Scientist: The target is a DUF2267 domain-containing protein from Halalkalicoccus: MDESEFYDRVESRAEFGSEDEVLSITHATLRTLSERISEGQARDMADGQPRPIAESLTHHHGNPAEFSREEFAARIAVDDDVDADLEERDERILAVLGTLADAVGEEFSDMRNQLPGEFEELFVEAETEREIEN

The starting design is a 77-residue minibinder: SSEEDEKLLRGMFENMGGSVAIYFYIKNGGELTPEVLANPDLIIEFLLENATEEEFEFMRRKYERVMARKRAKEERR

Folding the sequences together gives this model.
Amino acid sequence: MDESEFYDRVESRAEFGSEDEVLSITHATLRTLSERISEGQARDMADGQPRPIAESLTHHHGNPAEFSREEFAARIAVDDDVDADLEERDERILAVLGTLADAVGEEFSDMRNQLPGEFEELFVEAETEREIEN
Amino acid sequence: SSEEDEKLLRGMFENMGGSVAIYFYIKNGGELTPEVLANPDLIIEFLLENATEEEFEFMRRKYERVMARKRAKEERR
């Protein structure tokens, strides 16, 4: 999956008002994910991905931070330059995670299985989200 | 001032959701419980007592960007 296709798929899974909104939530979500997972998991998922995606996935170096599902969303909200409202942001985060799951495949499932159950619910929901009808 | 900061926090919950306020709640030592998540007043009161001036400045800048963005969307008719 190339970079343009990644963003197109994110845009197909949630409502966006501009390309800036797609880029902002995509990279805020991926950078925050990089903080929660090990460097090995991040590299496994980044392998074969477009450079901007891979760079955000491997943004964090060192030991993963331990934070809750709620703090995950909060960190994304602070990092997201565009600042959608709560409902729009939640659906946009799921759109990014679902696109990542499609792009990466089994490595996404391996990462999800190593996280606490509250994260598993979030990531299972992302994997089952479908494109928004036009 | 405390009155201006409270208006900011209430505006944030009303117009951009609680996630940014929750971030600073946690950063300042607040514990997320189901009761806190269900009651924004608890988060607001905590932040008024515990968040720094710099943190309020950050939140104000973010809120102003959201409101400017909403205003721009309304003018595109």

Where do they meet?

Colleague: At an acidic, largely helical patch of the target. Binder V20, Y23 and F58 gather around target V78, while binder I26, L32 and L37 lie against target E70 and E71. Binder K62, V66 and R69 face the target loop spanning D80 to D85. Every structure and outcome here is predicted, and no binding has been measured.

Scientist: Each trial swaps binder residues in the incumbent, the best design so far. What do I26N, L32Y and R65K do?

Colleague: Computed binding drops sharply. I26 touched target E71, L32 touched E70, and R65 had no steady partner. The variant cannot be placed reliably, and no single swap can be blamed.

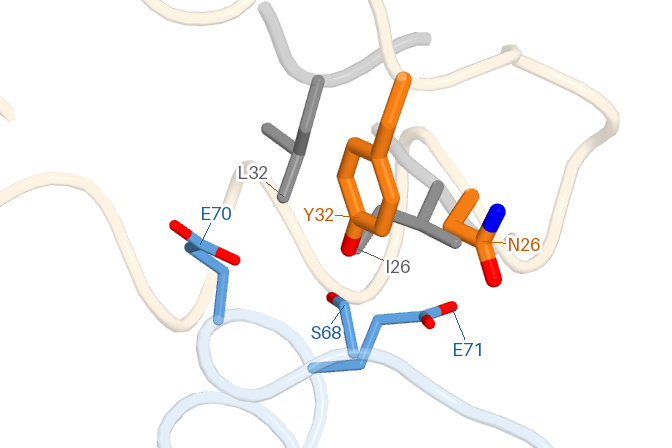
L32Y and I26N near target S68, E70 and E71, with old side chains gray, new ones orange and target residues blue. In every panel, a dashed line is a polar contact in that particular model; the description keeps to bonds found in a majority of the models.

Scientist: And K62L, in helix 5?

Colleague: The modelled interface deteriorates severely. Lysine hydrogen-bonded to the target backbone at V78 and D80 and formed a salt bridge with D83. Leucine's side chain can do neither, which probably explains why no dependable complex emerges.

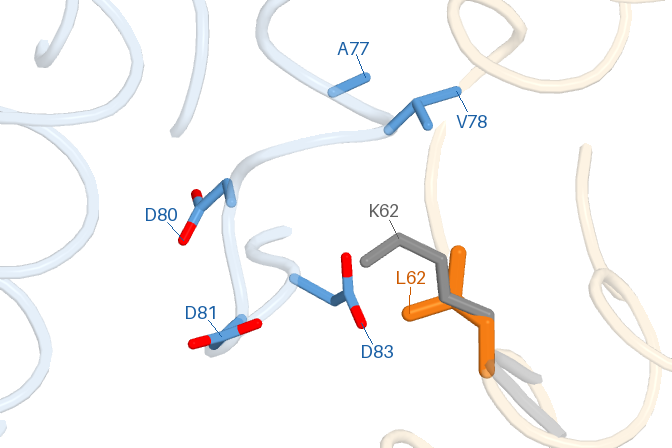
K62L, laid onto the earlier design's pose, near target V78, D80 and D83.

Scientist: What about I26V, L32V and L37P?

Colleague: Computed binding falls a long way, and the binder's position becomes uncertain. All three original residues lay against target E70 or E71. The valines shorten their reach and proline may disturb helix 3, but those effects cannot be separated.

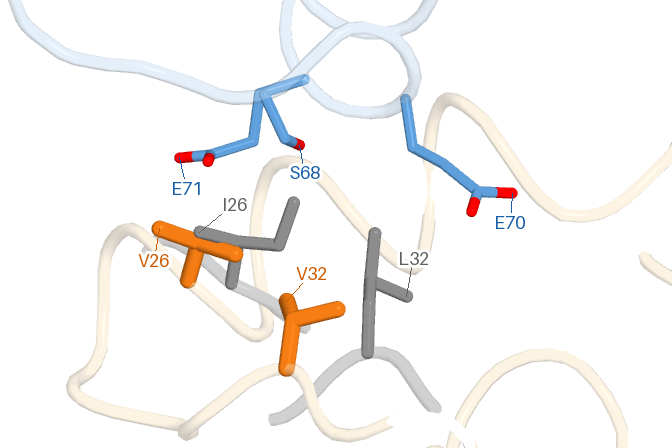
L32V and I26V near target S68, E70 and E71.

Scientist: Suppose I26Y comes with K62Q?

Colleague: The modelled interface deteriorates badly, leaving no credible arrangement. Tyrosine adds bulk where I26 met target E71, and glutamine lacks the charge that paired with D83. Either could be responsible.

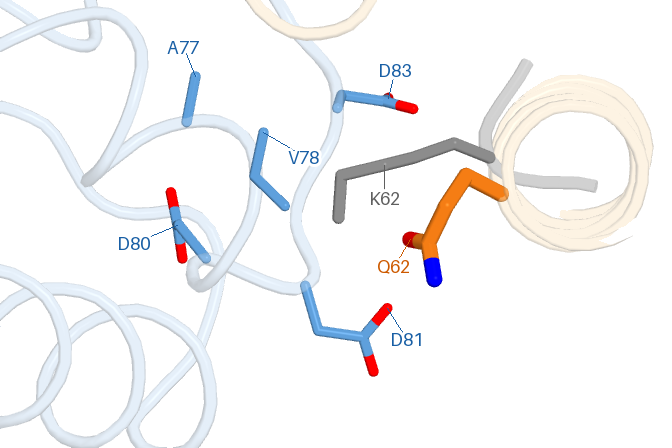
K62Q near target V78, D80 and D83.

Scientist: How does S19D fare, in helix 2?

Colleague: Computed binding goes up, making this the incumbent. Serine only grazed the target. Aspartate settles against target A73 and A74 and forms a salt bridge with R89. The closer fit appears to outweigh having the negative D90 nearby.

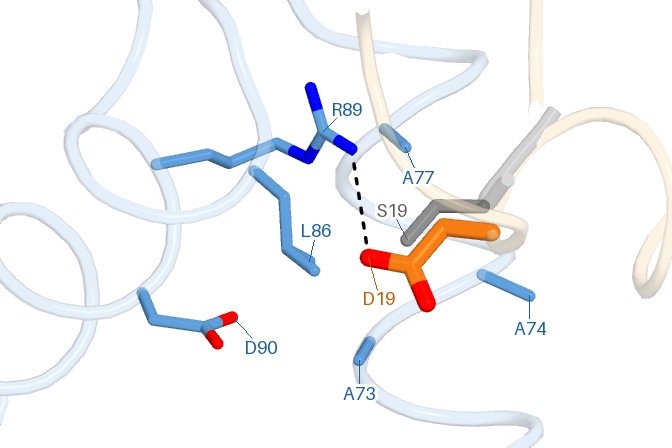
S19D near target A73, A74, R89 and D90.

Scientist: Then I26K, R65I and R69V?

Colleague: Computed binding plunges, and the binder finds no convincing placement. In the incumbent, R69 forms a salt bridge with target E21, which valine cannot. That may matter, but the I26 contact with E71 is altered too, along with the unengaged R65.

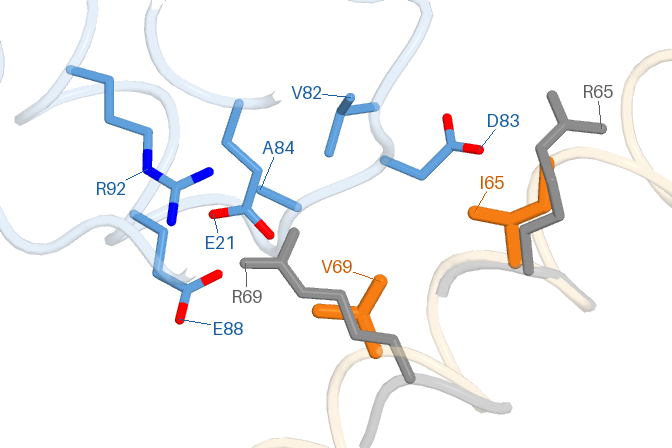
R69V and R65I, laid onto the earlier design's pose, near target E21, V82 and D83.

Scientist: What comes of S2D, R65N and V66F?

Colleague: The modelled interface improves, and all three swaps carry forward. N65 meets target D83, where arginine had no lasting contact. V66 touched only D83, whereas the broad F66 ring also covers A84 and D85. Binder R69 gains A84, K62 loses its side contact with V78, and position 2 stays unengaged. Fuller coverage of the loop is a plausible cause, though the credit belongs to the set.

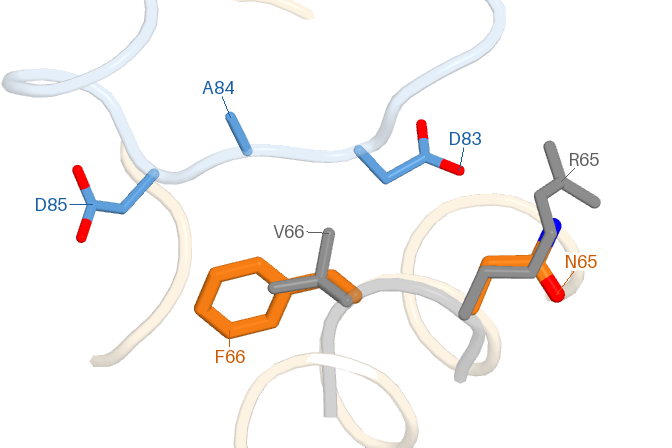
V66F and R65N near target D83, A84 and D85.

Scientist: And N65L on top of that?

Colleague: Computed binding goes down. Leucine lets go of target D83, binder F66 loses D85, and binder M16 loses a backbone hydrogen bond with target L86. New contacts elsewhere do not compensate. A small polar amide seems better suited to sit beside this aspartate.

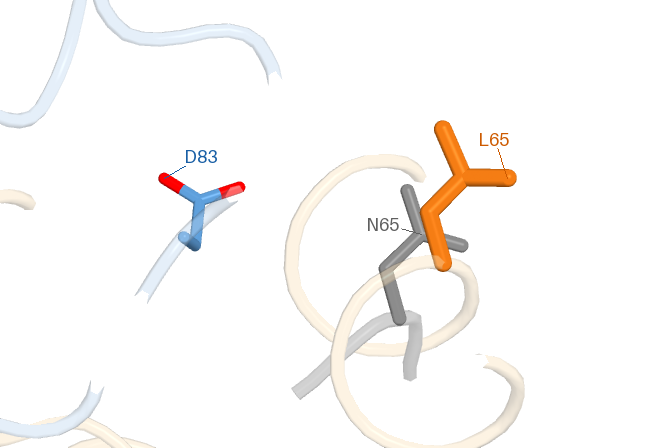
N65L near target D83.

Scientist: What does L32R do, in the binder's loop?

Colleague: The modelled interface deteriorates greatly. Leucine only brushed target S68 and E70, and arginine gains a salt bridge with E71. However, binder M16 loses its bond to L86, and D19 loses A73 and A77. The new pairing may shift the binder at the expense of its fit elsewhere.

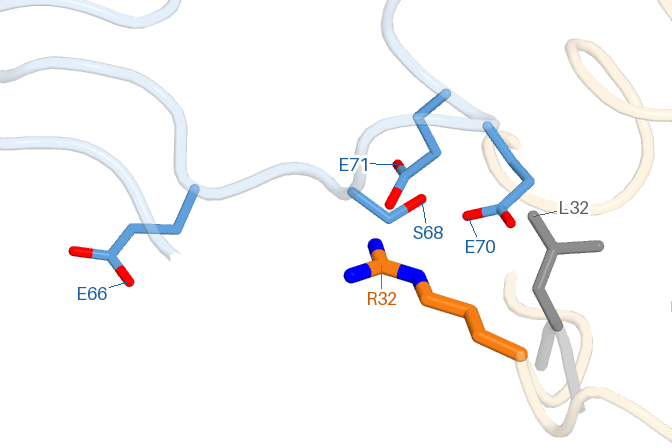
L32R near target S68, E70 and E71.

Scientist: How about D19A?

Colleague: Down goes computed binding. Aspartate rested on target A73, A74 and A77 and paired with R89. Alanine hardly reaches them, and binder I22 also loses A74. A methyl group is probably too small here.

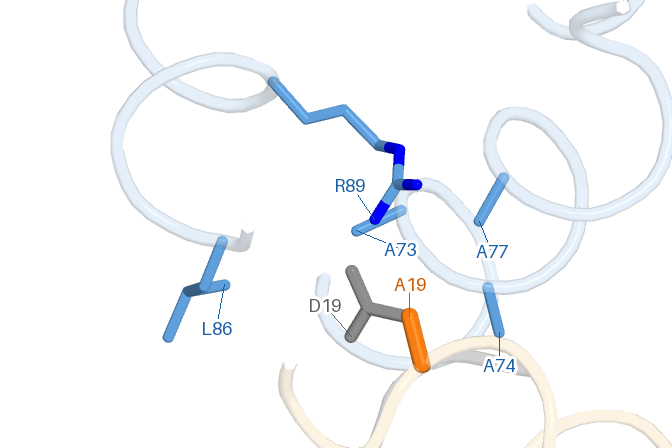
D19A near target A73, A74, A77 and R89.

Scientist: And D19M?

Colleague: The modelled interface deteriorates. Methionine keeps target A73 and A74 but gives up A77 and the R89 salt bridge. The binder's M16 backbone bond and I22 contact go as well. Hydrophobic bulk apparently cannot replace a polar group here.

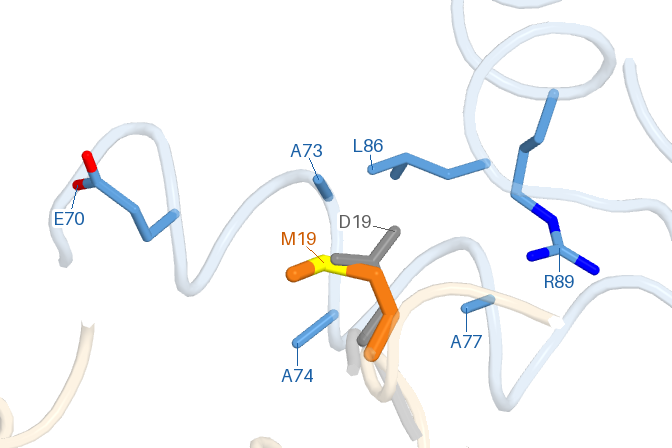
D19M near target A73, A74, A77 and R89.

Scientist: What happens with D19E, L37R and R69K?

Colleague: Computed binding goes down steeply. E19 still pairs with target R89 but loses A73 and A77. R37 turns leucine's contact with E70 into a salt bridge. K69 gives up arginine's salt bridges with E21 and E88 and its fit against V82 and A84. Keeping a charge need not keep its contacts, though no swap is isolated here.

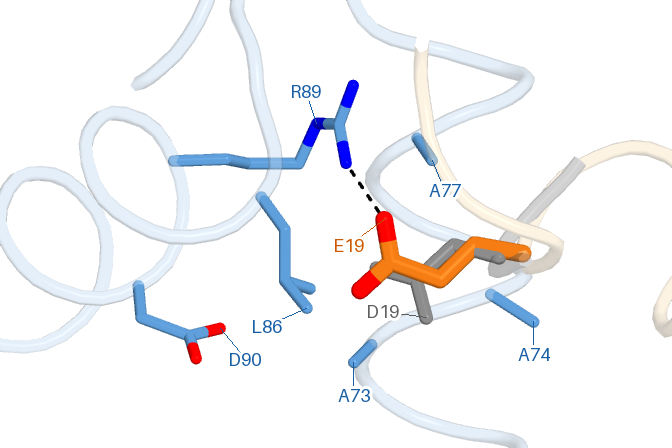
D19E near target A73, A74, A77 and R89.

Scientist: And K62T?

Colleague: The modelled interface deteriorates drastically, with no trustworthy complex. Lysine reached the target backbone at A77 and D80 and paired with D83. Threonine is polar, but probably too short, and it has no charge.

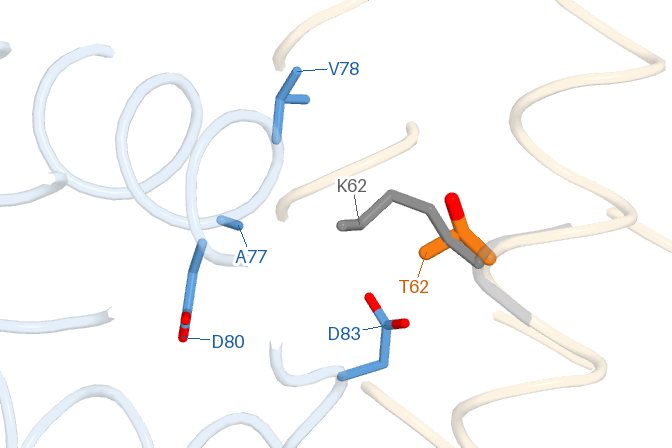
K62T, laid onto the earlier design's pose, near target A77, D80 and D83.

Scientist: What about D19N?

Colleague: Computed binding holds about level, so the incumbent stays. Asparagine keeps target A73, A74 and A77, shedding both the attraction to R89 and the like charge near D90. Those may cancel, suggesting that size and polarity matter more than charge.

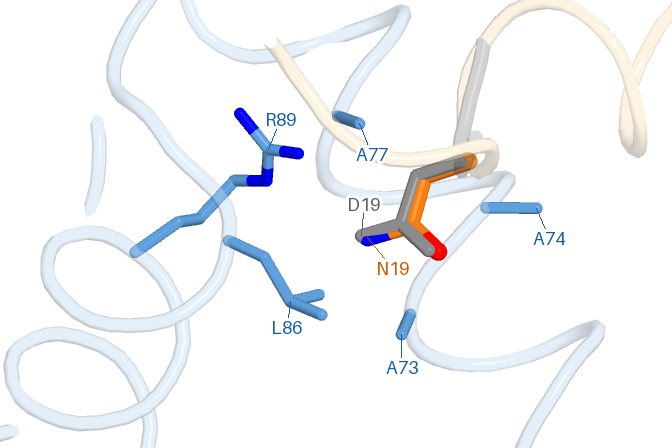
D19N near target A73, A74, A77 and R89.

Scientist: Then D19Q with A21P?

Colleague: The modelled interface improves, and this pair enters the incumbent. Glutamine keeps target A73 and A74, trades A77 for L86, and hydrogen-bonds to R89 without putting negative charge near D90. Binder position 21 has no steady contact before or after, but proline could influence helix 2, so glutamine cannot take sole credit.

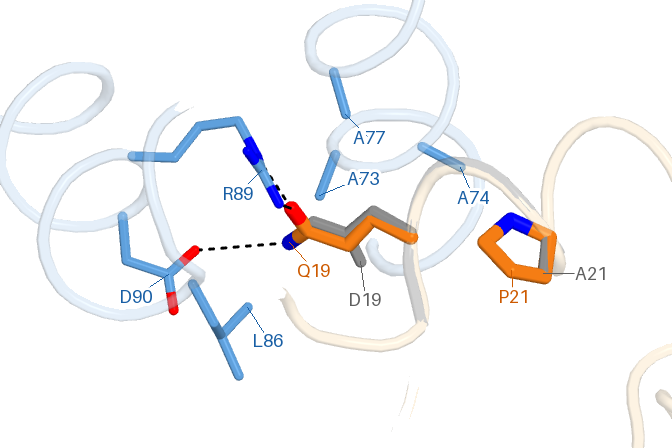
D19Q and A21P near target A73, A74, L86 and R89.

Scientist: How does K62R compare?

Colleague: Computed binding is essentially unchanged, and lysine stays. Arginine retains the target D83 salt bridge and D80 backbone bond, adding backbone bonds to A77 and V78 for no clear gain. Either long, positive side chain seems to serve.

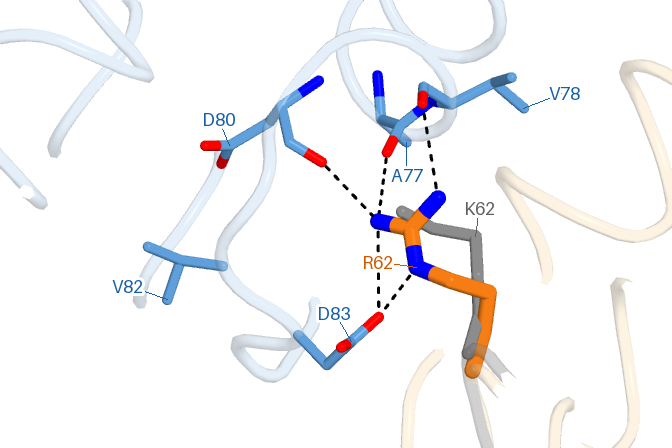
K62R near target A77, V78, D80 and D83.

Scientist: And Q19D, N65R and F66V?

Colleague: There is a large fall in computed binding. D19 regains the salt bridge with target R89 but sits near D90 again. R65 loses asparagine's hydrogen bond to D83, V66 uncovers A84 and D85, and binder M16 and R69 also lose loop contacts. This fits the idea that covering the loop matters, without singling out a swap.

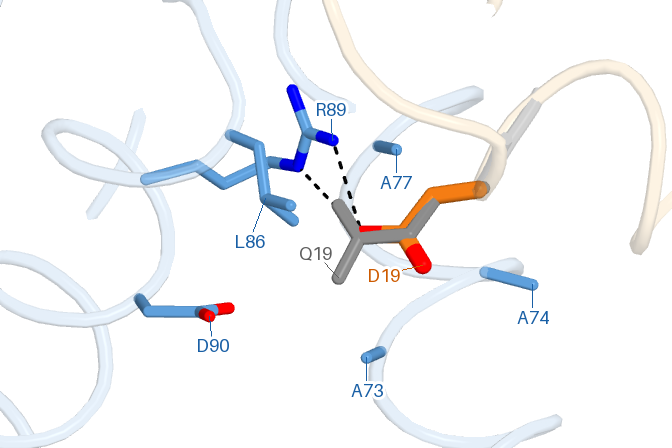
Q19D near target A73, A74, R89 and D90.

Scientist: What do M16Y and F24Y do?

Colleague: The modelled interface deteriorates. Y16, in helix 1, keeps methionine's contacts with target D83 and L86 and adds a hydrogen bond to D83. Position 24 only skims V78 either way. Binder F66 loses A84, but the contacts do not clearly explain the decline.

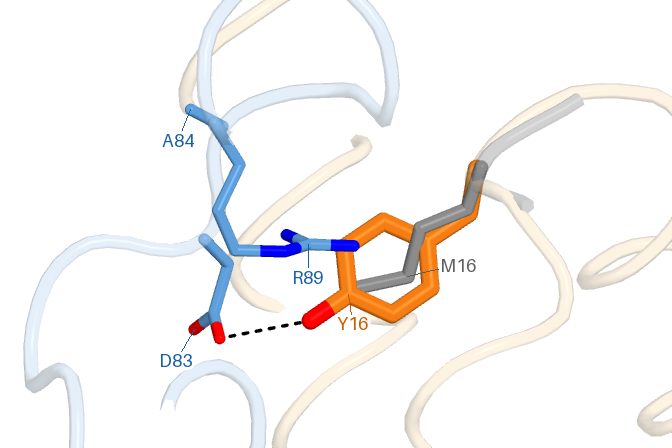
M16Y near target D83, A84 and R89.

Scientist: Which design comes out best overall?

Colleague: The one carrying S2D, S19Q, A21P, R65N and V66F. Its interface is confidently modelled, and its computed binding is far above the start's: SDEEDEKLLRGMFENMGGQVPIYFYIKNGGELTPEVLANPDLIIEFLLENATEEEFEFMRRKYENFMARKRAKEERR

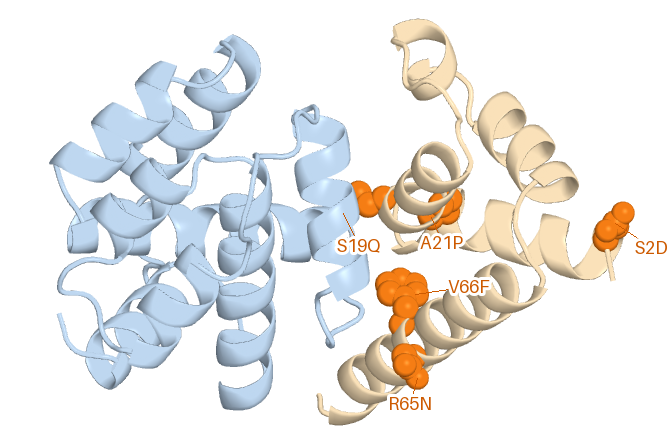
The final complex, with the target pale blue, the binder pale orange and side chains that differ from the start as orange spheres.

Scientist: So what does this target want from a binder?

Colleague: The predictions favor a long, positive side chain at binder position 62, reaching target D83 and the neighboring backbone. The best design surrounds that loop with a small amide at 65, an aromatic ring at 66 and an arginine at 69 that pairs with target E21 and E88, while binder M16 bonds to the L86 backbone. At 19, the predictions favor aspartate or an amide beside target A73, A74 and R89. Binder V20, I22, Y23 and F58 supply hydrophobic contact around target A74 and V78. I26 and L37 are safest kept, although they were only changed alongside other residues.

The predictions argue against uncharged residues at 62, leucine at 65, alanine or methionine at 19, and arginine at 32. Even on this acidic surface, an extra salt bridge or hydrogen bond can cost more modelled fit than it adds.